An arginine on one of the target's helices sat amid the starting contacts of this nanobody (a 115-residue VHH), with framework, CDR1 and CDR3 side chains gathered around it. The target was a DUF3052 domain-containing protein from Deinococcus. All structures and changes in binding described here were computed, and none was measured.

Target sequence: MHLKPELRIQVFGEPQPTPEEHITGNTTADPDAVVAHAHNQQELEALLPDLRGAIKKNTLIWLLYPKGNKAFHRDTIHTFMRTQGLQGTSMISVDKIWSAMRFKMLD

Starting nanobody: QVQLQESGGGLVQAGGSLRLSCAVSGITFSDSYMYWYRQAPGKQRELVAIIDRGGGTWYADSAKGRFTISRDNTKNTVYLQMDNLKPEDTAVYYCNAEFNFTDYWGQGTQVTVSS

A model of the two together, with the target as the first chain:
């Protein structure tokens, strides 16, 4: 993810176990970037209203999700977020436990 | 170069069926997400159905129980079977492929459902 230190960052969800690239939020208003953590579909759906209220067209959007969950993985997240107007733009491995996907708002 | 070619559109009576096809070249089709969108005159384009890389599907509420998306990775083709068609299904239907986080669009095929 390698977010610049001057960015205003808002964090959502519970980052447990702690990712190696642990992003600590520094704002709750008008973020330049949002970093969300979800372990399953229910957690993702629960954080979406607050995440949507925080983002604008150019806001950087990252979602961390655990590896190895057959019910909640790259494909299910990608297509669900697309139904919610958010398109995946890249994906990285954060560590042995966490993957991260970047999103943008669909036009 | 990536190409998407839709076919199978046309005029059909209400209650009838159509099968749309979209042949895809220029990408690794088995690694693509495939979508059907539609756009009626004066309306915004809407997502109708998704088929992911492993064959998992999603349908808009307007399509559930009537439309079936499928893919054949040996023919690089995605299908939309449309049954029990209604006049409100009249639209241009677009095939959309997503590969390496990039969208590719077909030119669309007209579906017209008469009452």
């Amino acid at each position: 993810m390698h977010l610049k230190p001057e960015l205003r960052i808002q964090v959502f969800g519970e980052p447990q176990p702690t990712p190696e690239e642990h992003i600590t939020g520094n704002t709750t208003a008008d973020p330049d970037a949002v970093v969300a953590h979800a372990h399953n579909q229910q957690e993702l759906e629960a954080l979406l209203p607050d995440l949507r209220g925080a983002i604008k067209k150019n806001t950087l959007i990252w979602l961390l999700y655990p590896k190895g969950n057959k019910a909640f993985h790259r494909d299910t997240i990608h297509t669900f977020m697309r139904t919610q107007g958010l398109q995946g733009t890249s994906m990285i491995s954060v560590d042995k436990i966490w993957s991260a996907m970047r999103f943008k708002m669909l036009d | 170069q990536v190409q998407l070619q839709e076919s199978g559109g046309g005029l059909v009576q209400a209650g009838g069926s159509l099968r749309l096809s979209c042949a895809v070249s220029g990408i690794t089709f088995s690694d693509s997400y495939m979508y059907w969108y539609r756009q009626a005159p004066g309306k915004q384009r809407e997502l109708v159905a998704i088929i992911d890389r492993g064959g998992g599907t999603w349908y808009a509420d307007s399509a559930k129980g009537r439309f079936t998306i499928s893919r054949d990775n040996t023919k690089n083709t995605v299908y939309l079977q449309m049954d029990n068609l209604k006049p409100e299904d009249t639209a241009v239907y677009y095939c959309n492929a997503e590969f390496n986080f990039t969208d590719y669009w077909g030119q669309g095929t007209q579906v017209t459902v008469s009452s």

Numbering runs sequentially along each chain, with no antibody scheme applied. That arginine was Arg82, part of a helical face with the target's Arg74, Asp75, His78, Thr79 and Thr83. Alongside lay a strand running from Gln87 to Met91. Each round edited the running best and was compared with it.

Round 1 tried E98Y in CDR3, which appeared to impair predicted binding. The binder's Glu98 had made a salt bridge with Arg82 and a hydrogen bond to His78. Tyrosine lay against His78 and Gln87 and hydrogen-bonded to the Gly88 backbone, but that probably did not repay the lost charge pair. The binder's Tyr33 also lost its packing on Thr79, and its Phe101 came off His78. The starting design stayed.

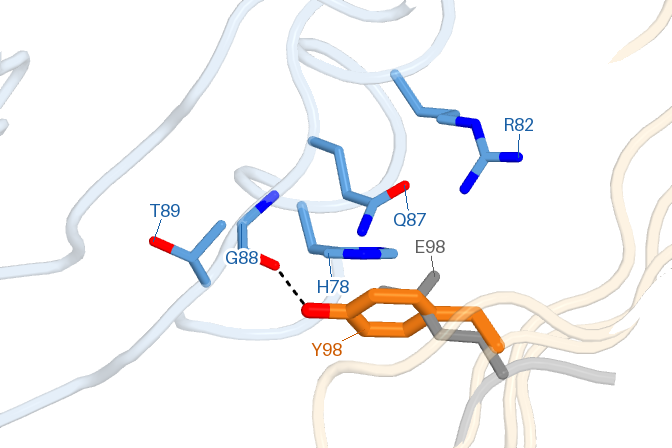
E98Y near the target's His78, Arg82 and Gly88, with the old side chain gray, the new one orange and target residues blue. The close-ups each come from a single predicted structure, whose polar contacts are dashed; some don't hold up in repeat predictions, and the text doesn't count them.

Round 2 made D103N in CDR3, which was expected to raise affinity. The binder's Asp103 had a salt bridge with Arg82 and a hydrogen bond to Gln87, whereas asparagine just hydrogen-bonded to Arg82. Elsewhere, the binder's Tyr35 gained a hydrogen bond to Arg82 and its Phe101 reached Met91. With Glu98 already pairing with the arginine, a second carboxylate may have been unnecessary. This became the running best.

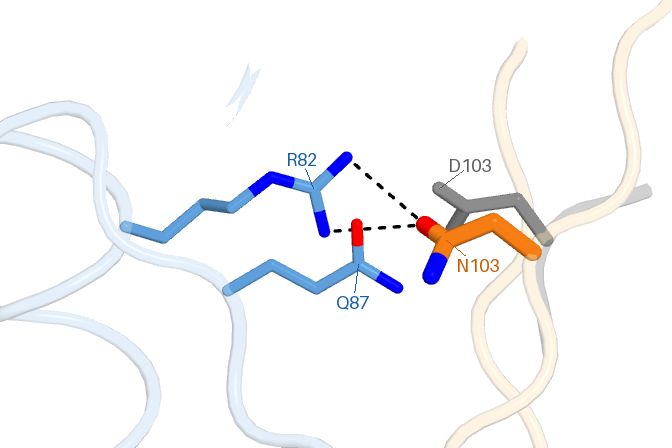
D103N beside the target's Arg82 and Gln87.

For round 3's Y33D, in CDR1, predicted affinity was severely compromised. The binder's Tyr33 had hydrogen-bonded to Asp75 and rested against Asp75, His78 and Thr79. The variant could not be placed reliably on the target. Aspartate both removed the ring and put a negative charge near Asp75, so repulsion may have added to the cost. The edit was dropped.

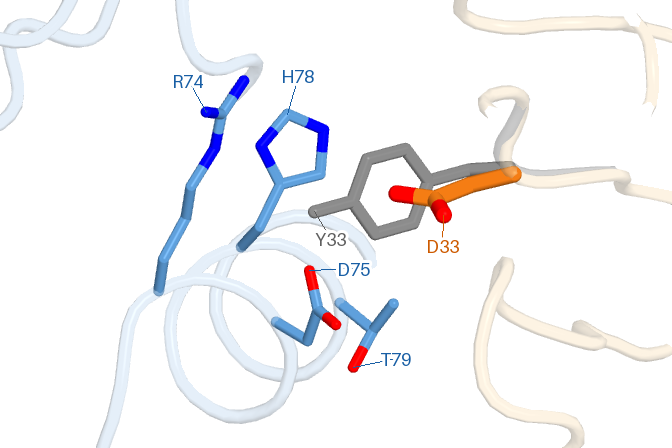
Y33D laid onto the earlier pose, near the target's Asp75, His78 and Thr79.

In round 4, E98D raised modelled binding. Aspartate kept the glutamate's salt bridge with Arg82 and hydrogen bond to His78, and traded packing on His78 for a hydrogen bond to Gln87. The shorter side chain plausibly held the same charge in a better position, with less flexibility to give up on binding. The edit joined D103N in the running best.

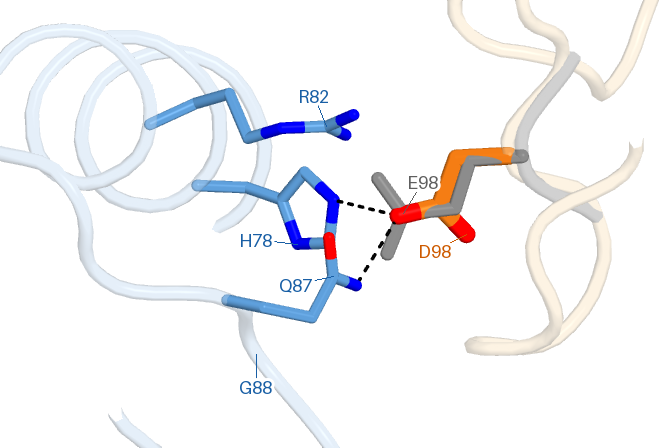
E98D among the target's His78, Arg82 and Gln87.

Round 5 combined Y35N, D52I, F101Y and N103H, rendering the binder far less potent in the prediction. On the binder, Tyr35 and Asn103 had both hydrogen-bonded to Arg82, while Asp52 only grazed Thr79. Phe101 by now touched Arg74, His78 and the strand from Gly88 to Met91. No dependable pose emerged, and no one edit could be blamed. All four were discarded.

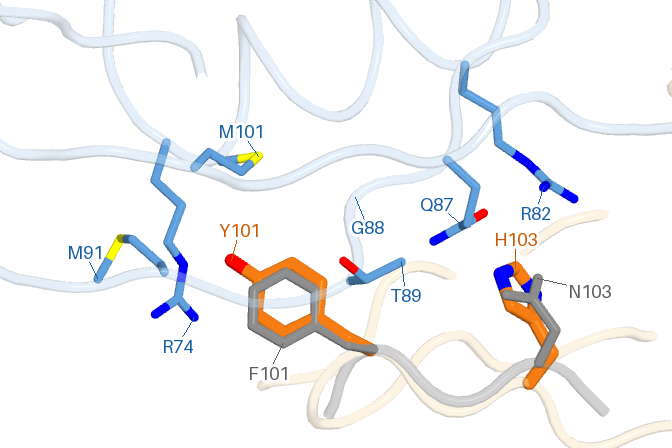
F101Y and N103H with the target's Arg74, Arg82, Gln87 and Met91.

Round 6 tested Y33A, which appeared to weaken predicted binding. Alanine made no lasting contact, giving up the tyrosine's hydrogen bond to Asp75 and its cover over the helix. The drop was smaller than with aspartate, which fitted the idea that an acid there carried an extra penalty. Tyrosine stayed.

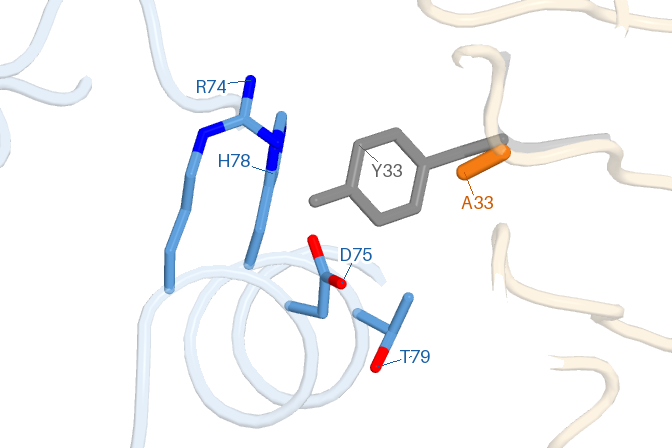
Y33A facing the target's Asp75, His78 and Thr79.

Round 7 brought D52T, W58Y, D98E and F99V, together expected to lower affinity. In CDR2, Thr52 still only brushed Thr79, and Tyr58 sat on Thr83 as tryptophan had. Binder position 99 made no steady contact either way. Glu98 kept the salt bridge but lost the Gln87 hydrogen bond, and the binder's Tyr33 lost packing on Asp75 and Thr79. Undoing round 4 was a reasonable suspect, though not isolated here. The set was rejected.

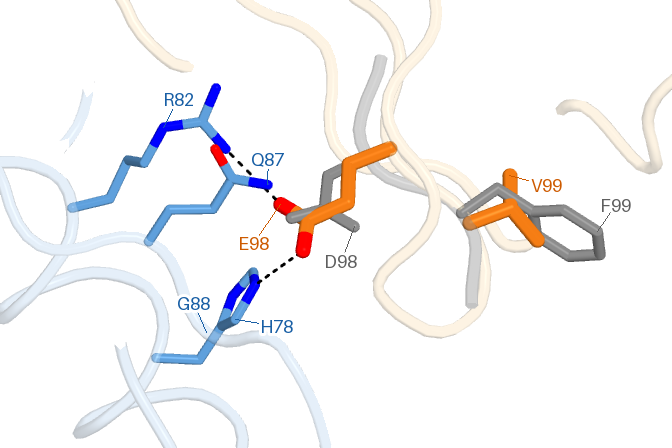
D98E and F99V with the target's His78, Arg82 and Gln87.

With F101Q in round 8, predicted affinity was badly compromised. The binder's phenylalanine had reached from CDR3 to both the helix, at Arg74 and His78, and the strand, at Gly88 through Met91. The glutamine variant had no trustworthy pose. A flexible, polar side chain presumably could not replace a flat hydrophobic ring between those surfaces, and the running best was unchanged.

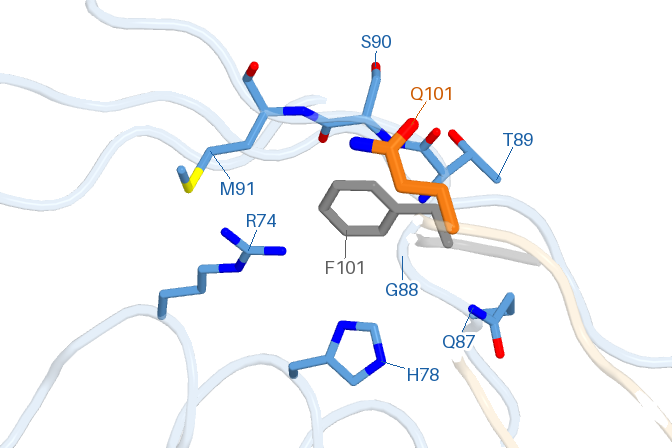
F101Q laid onto the earlier pose, near the target's Arg74, His78 and Gly88 to Met91.

In round 9, F101S sharply lowered modelled binding. Serine touched Thr89 and hydrogen-bonded to the backbone of Gly88 and Thr89, but the pose shifted and the ring's contacts with Arg74, His78, Ser90 and Met91 were gone. The new hydrogen bonds seemed a poor exchange for so much buried surface. Phenylalanine was retained.

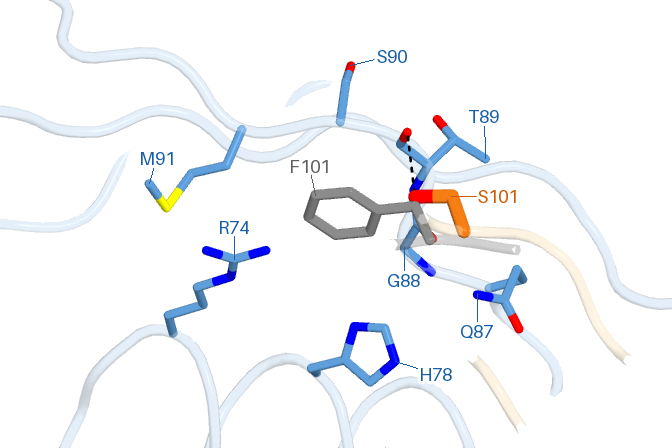
F101S beside the target's Gly88, Thr89 and Met91.

Round 10 combined Y33G, G56D, W58Y and N103L, rendering the binder more potent in the prediction. Leu103 replaced asparagine's hydrogen bonds to Arg82 and Gln87 with packing against both, which is reasonable because their side chains have nonpolar stems. The binder's Tyr58 kept the Thr83 contact, and neither Gly33 nor Asp56 held steadily to the target.

The contacts did not explain why losing Tyr33 was tolerated here when alanine had cost something. Leucine may have compensated, but no edit was tested alone. All four entered the running best.

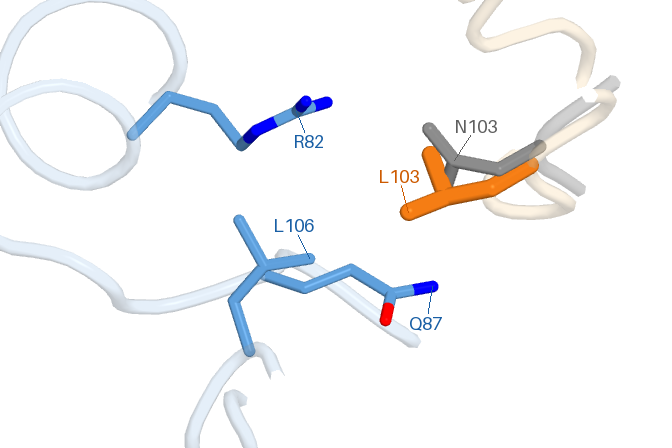
N103L with the target's Arg82, Gln87 and Leu106.

Round 11 applied F101S to this new background, where it appeared to impair predicted binding severely. The binder's Phe101 had by then added the target's Met101 to its contacts. With serine, no credible pose was found, suggesting that the revised interface still depended on the ring. The edit was dropped.

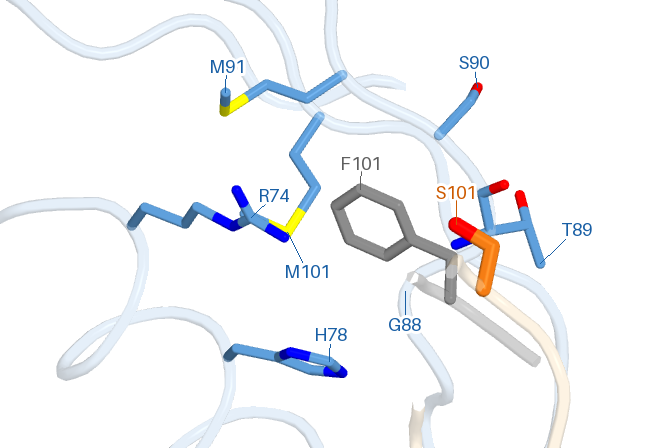
F101S laid onto the earlier pose, near the target's His78, Met91 and Met101.

Round 12 made Y35E, R53Q, D98Q and L103F, which were expected to lower affinity greatly. The binder's Arg53 had formed a salt bridge with Asp75, despite lying near the like-charged Arg74. Its Tyr35, Asp98 and Leu103 had all engaged Arg82. Neutralizing two salt-bridge partners while reshaping the arginine's surroundings may have been too much, but without a reliable pose the effects could not be separated. None was kept.

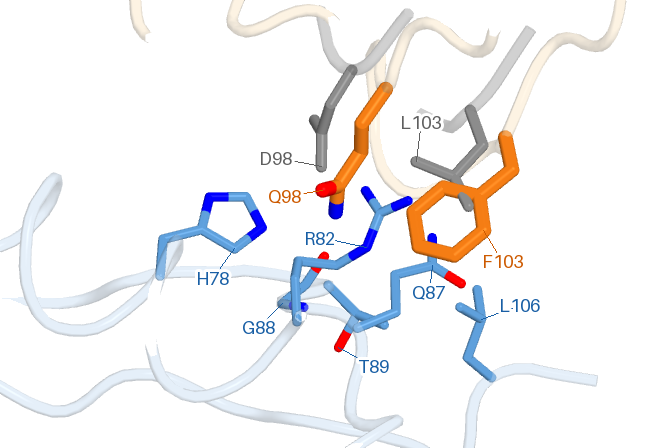
D98Q and L103F laid onto the earlier pose, around the target's His78, Arg82 and Gln87.

For round 13's N96I, in CDR3, predicted affinity was compromised. The binder's Asn96 had hydrogen-bonded to Arg82, while isoleucine made no stable target contact. The binder's Ile50 gained packing on Arg82, but Asp98 lost its salt bridge and Leu103 its packing with that residue. Asparagine probably helped orient the arginine for its other partners, and it stayed.

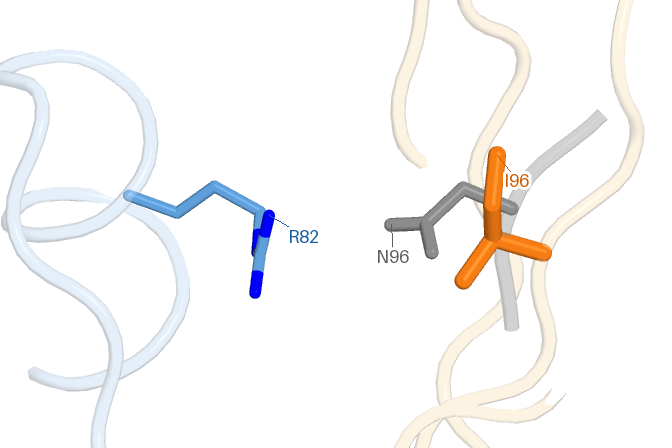
N96I next to the target's Arg82.

In round 14, F101Q lowered modelled binding steeply. As in round 8, a ring spanning helix and strand gave way to an amide, and the complex could not be modelled with confidence. Both polar substitutions had now fared poorly in two backgrounds, pointing to a need for hydrophobic bulk. The running best stood.

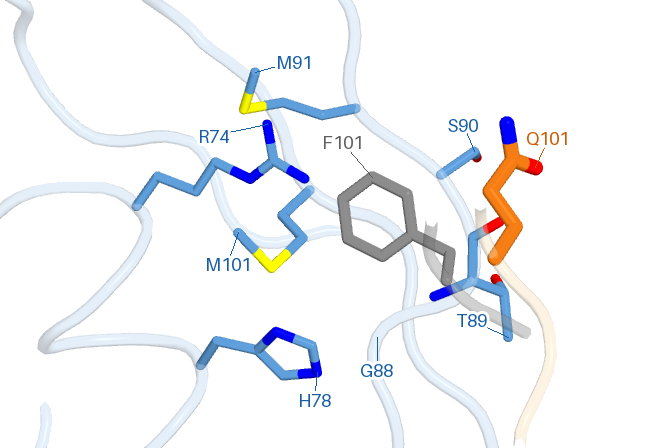
F101Q laid onto the earlier pose, near the target's Arg74, His78, Met91 and Met101.

Round 15 combined Y35L, I50G, Y58F and F101Y, rendering the binder much less potent in the prediction. These edits removed the hydroxyl that bonded to Arg82 and the side chain resting on Thr79, and altered the rings at Thr83 and the strand. No convincing pose resulted. F101Y had also been in round 5, but always with other edits, so its own effect remained unknown. The set was discarded.

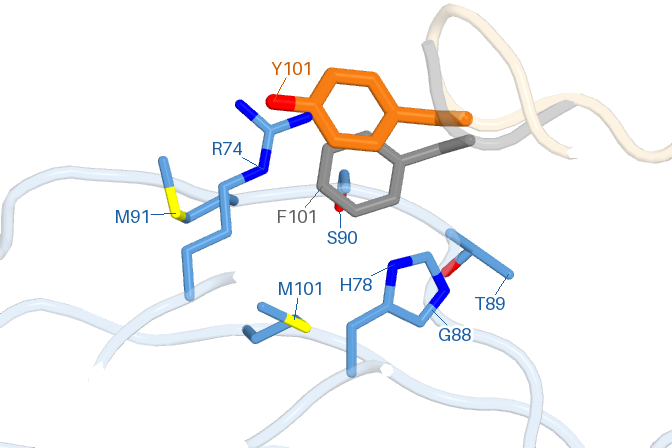
F101Y laid onto the earlier pose, near the target's His78, Met91 and Met101.

Round 16 tried I50F in CDR2, which appeared to do major damage to predicted binding. The binder's Ile50 had sat against Thr79, and the phenylalanine variant gave no reliable placement. Since both residues are hydrophobic, shape was the likelier problem, with a rigid ring perhaps too large to fit against the helix. Isoleucine was retained.

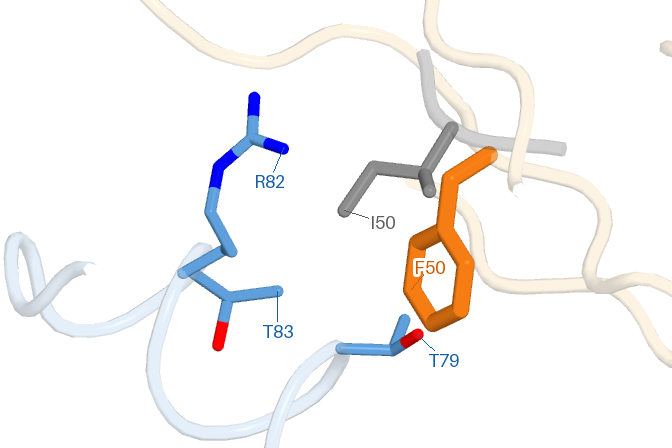
I50F with the target's Thr79, Arg82 and Thr83.

Round 17 made Y35N, R53H, N96Y and L103P, which were expected to reduce affinity drastically. Three of the binder's partners for Arg82 changed at once, along with the arginine that paired with Asp75. Proline could also have distorted CDR3. The pose was too uncertain to apportion the loss, and the edits were dropped.

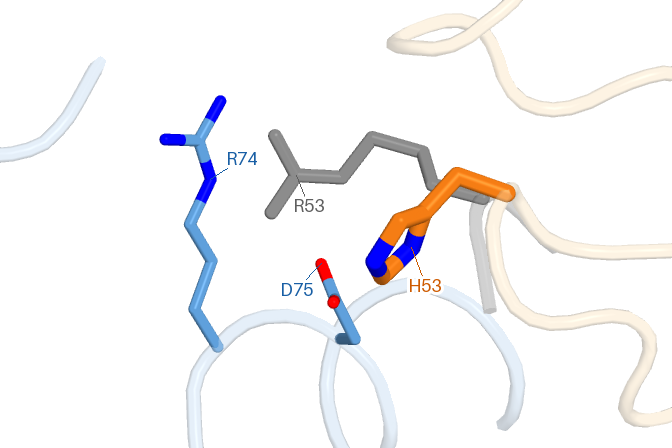
R53H laid onto the earlier pose, near the target's Arg74 and Asp75.

The overall best was therefore the round 10 design, differing from the start by Y33G, G56D, W58Y, E98D and D103L. It was predicted to bind far better than the starting nanobody, with a confidently modelled interface.

Final nanobody: QVQLQESGGGLVQAGGSLRLSCAVSGITFSDSGMYWYRQAPGKQRELVAIIDRGGDTYYADSAKGRFTISRDNTKNTVYLQMDNLKPEDTAVYYCNADFNFTLYWGQGTQVTVSS

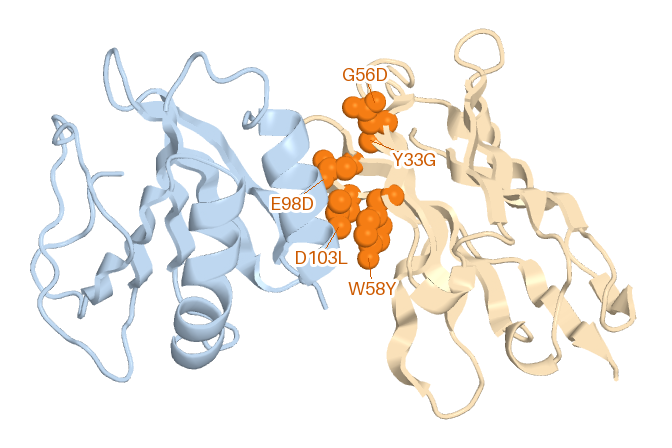
The whole final complex, with the target pale blue, the binder pale orange and side chains that differ from the start as orange spheres.

The predictions favored a binder built around two features. The first was the target's Arg82, held by hydrogen bonds from the binder's Tyr35, Tyr37 and Asn96 and by an acid at position 98, preferably aspartate. Binder position 103 did not need a charge: asparagine beat aspartate, and leucine served in the best combination. The second was a hydrophobic ring, the binder's Phe101, spanning the target's Arg74, His78, Gly88 to Met91 and Met101.

Around these, the favored binder had a compact hydrophobe, Ile50, on Thr79, with Leu47 and Tyr58 on Thr83 and Arg53 pairing with Asp75. Its framework Tyr37 and Arg45 also reached the target's Leu106 and Asp107 backbone. Most of these supporting positions were never edited alone, so their preferences were less certain.

On the binder, the predictions argued against glutamine or serine at 101, phenylalanine at 50, and giving up the acid at 98 or the hydrogen bond at 96. Tyr33 proved dispensable in one combination, but an acid in its place, facing the target's Asp75, was strongly disfavored.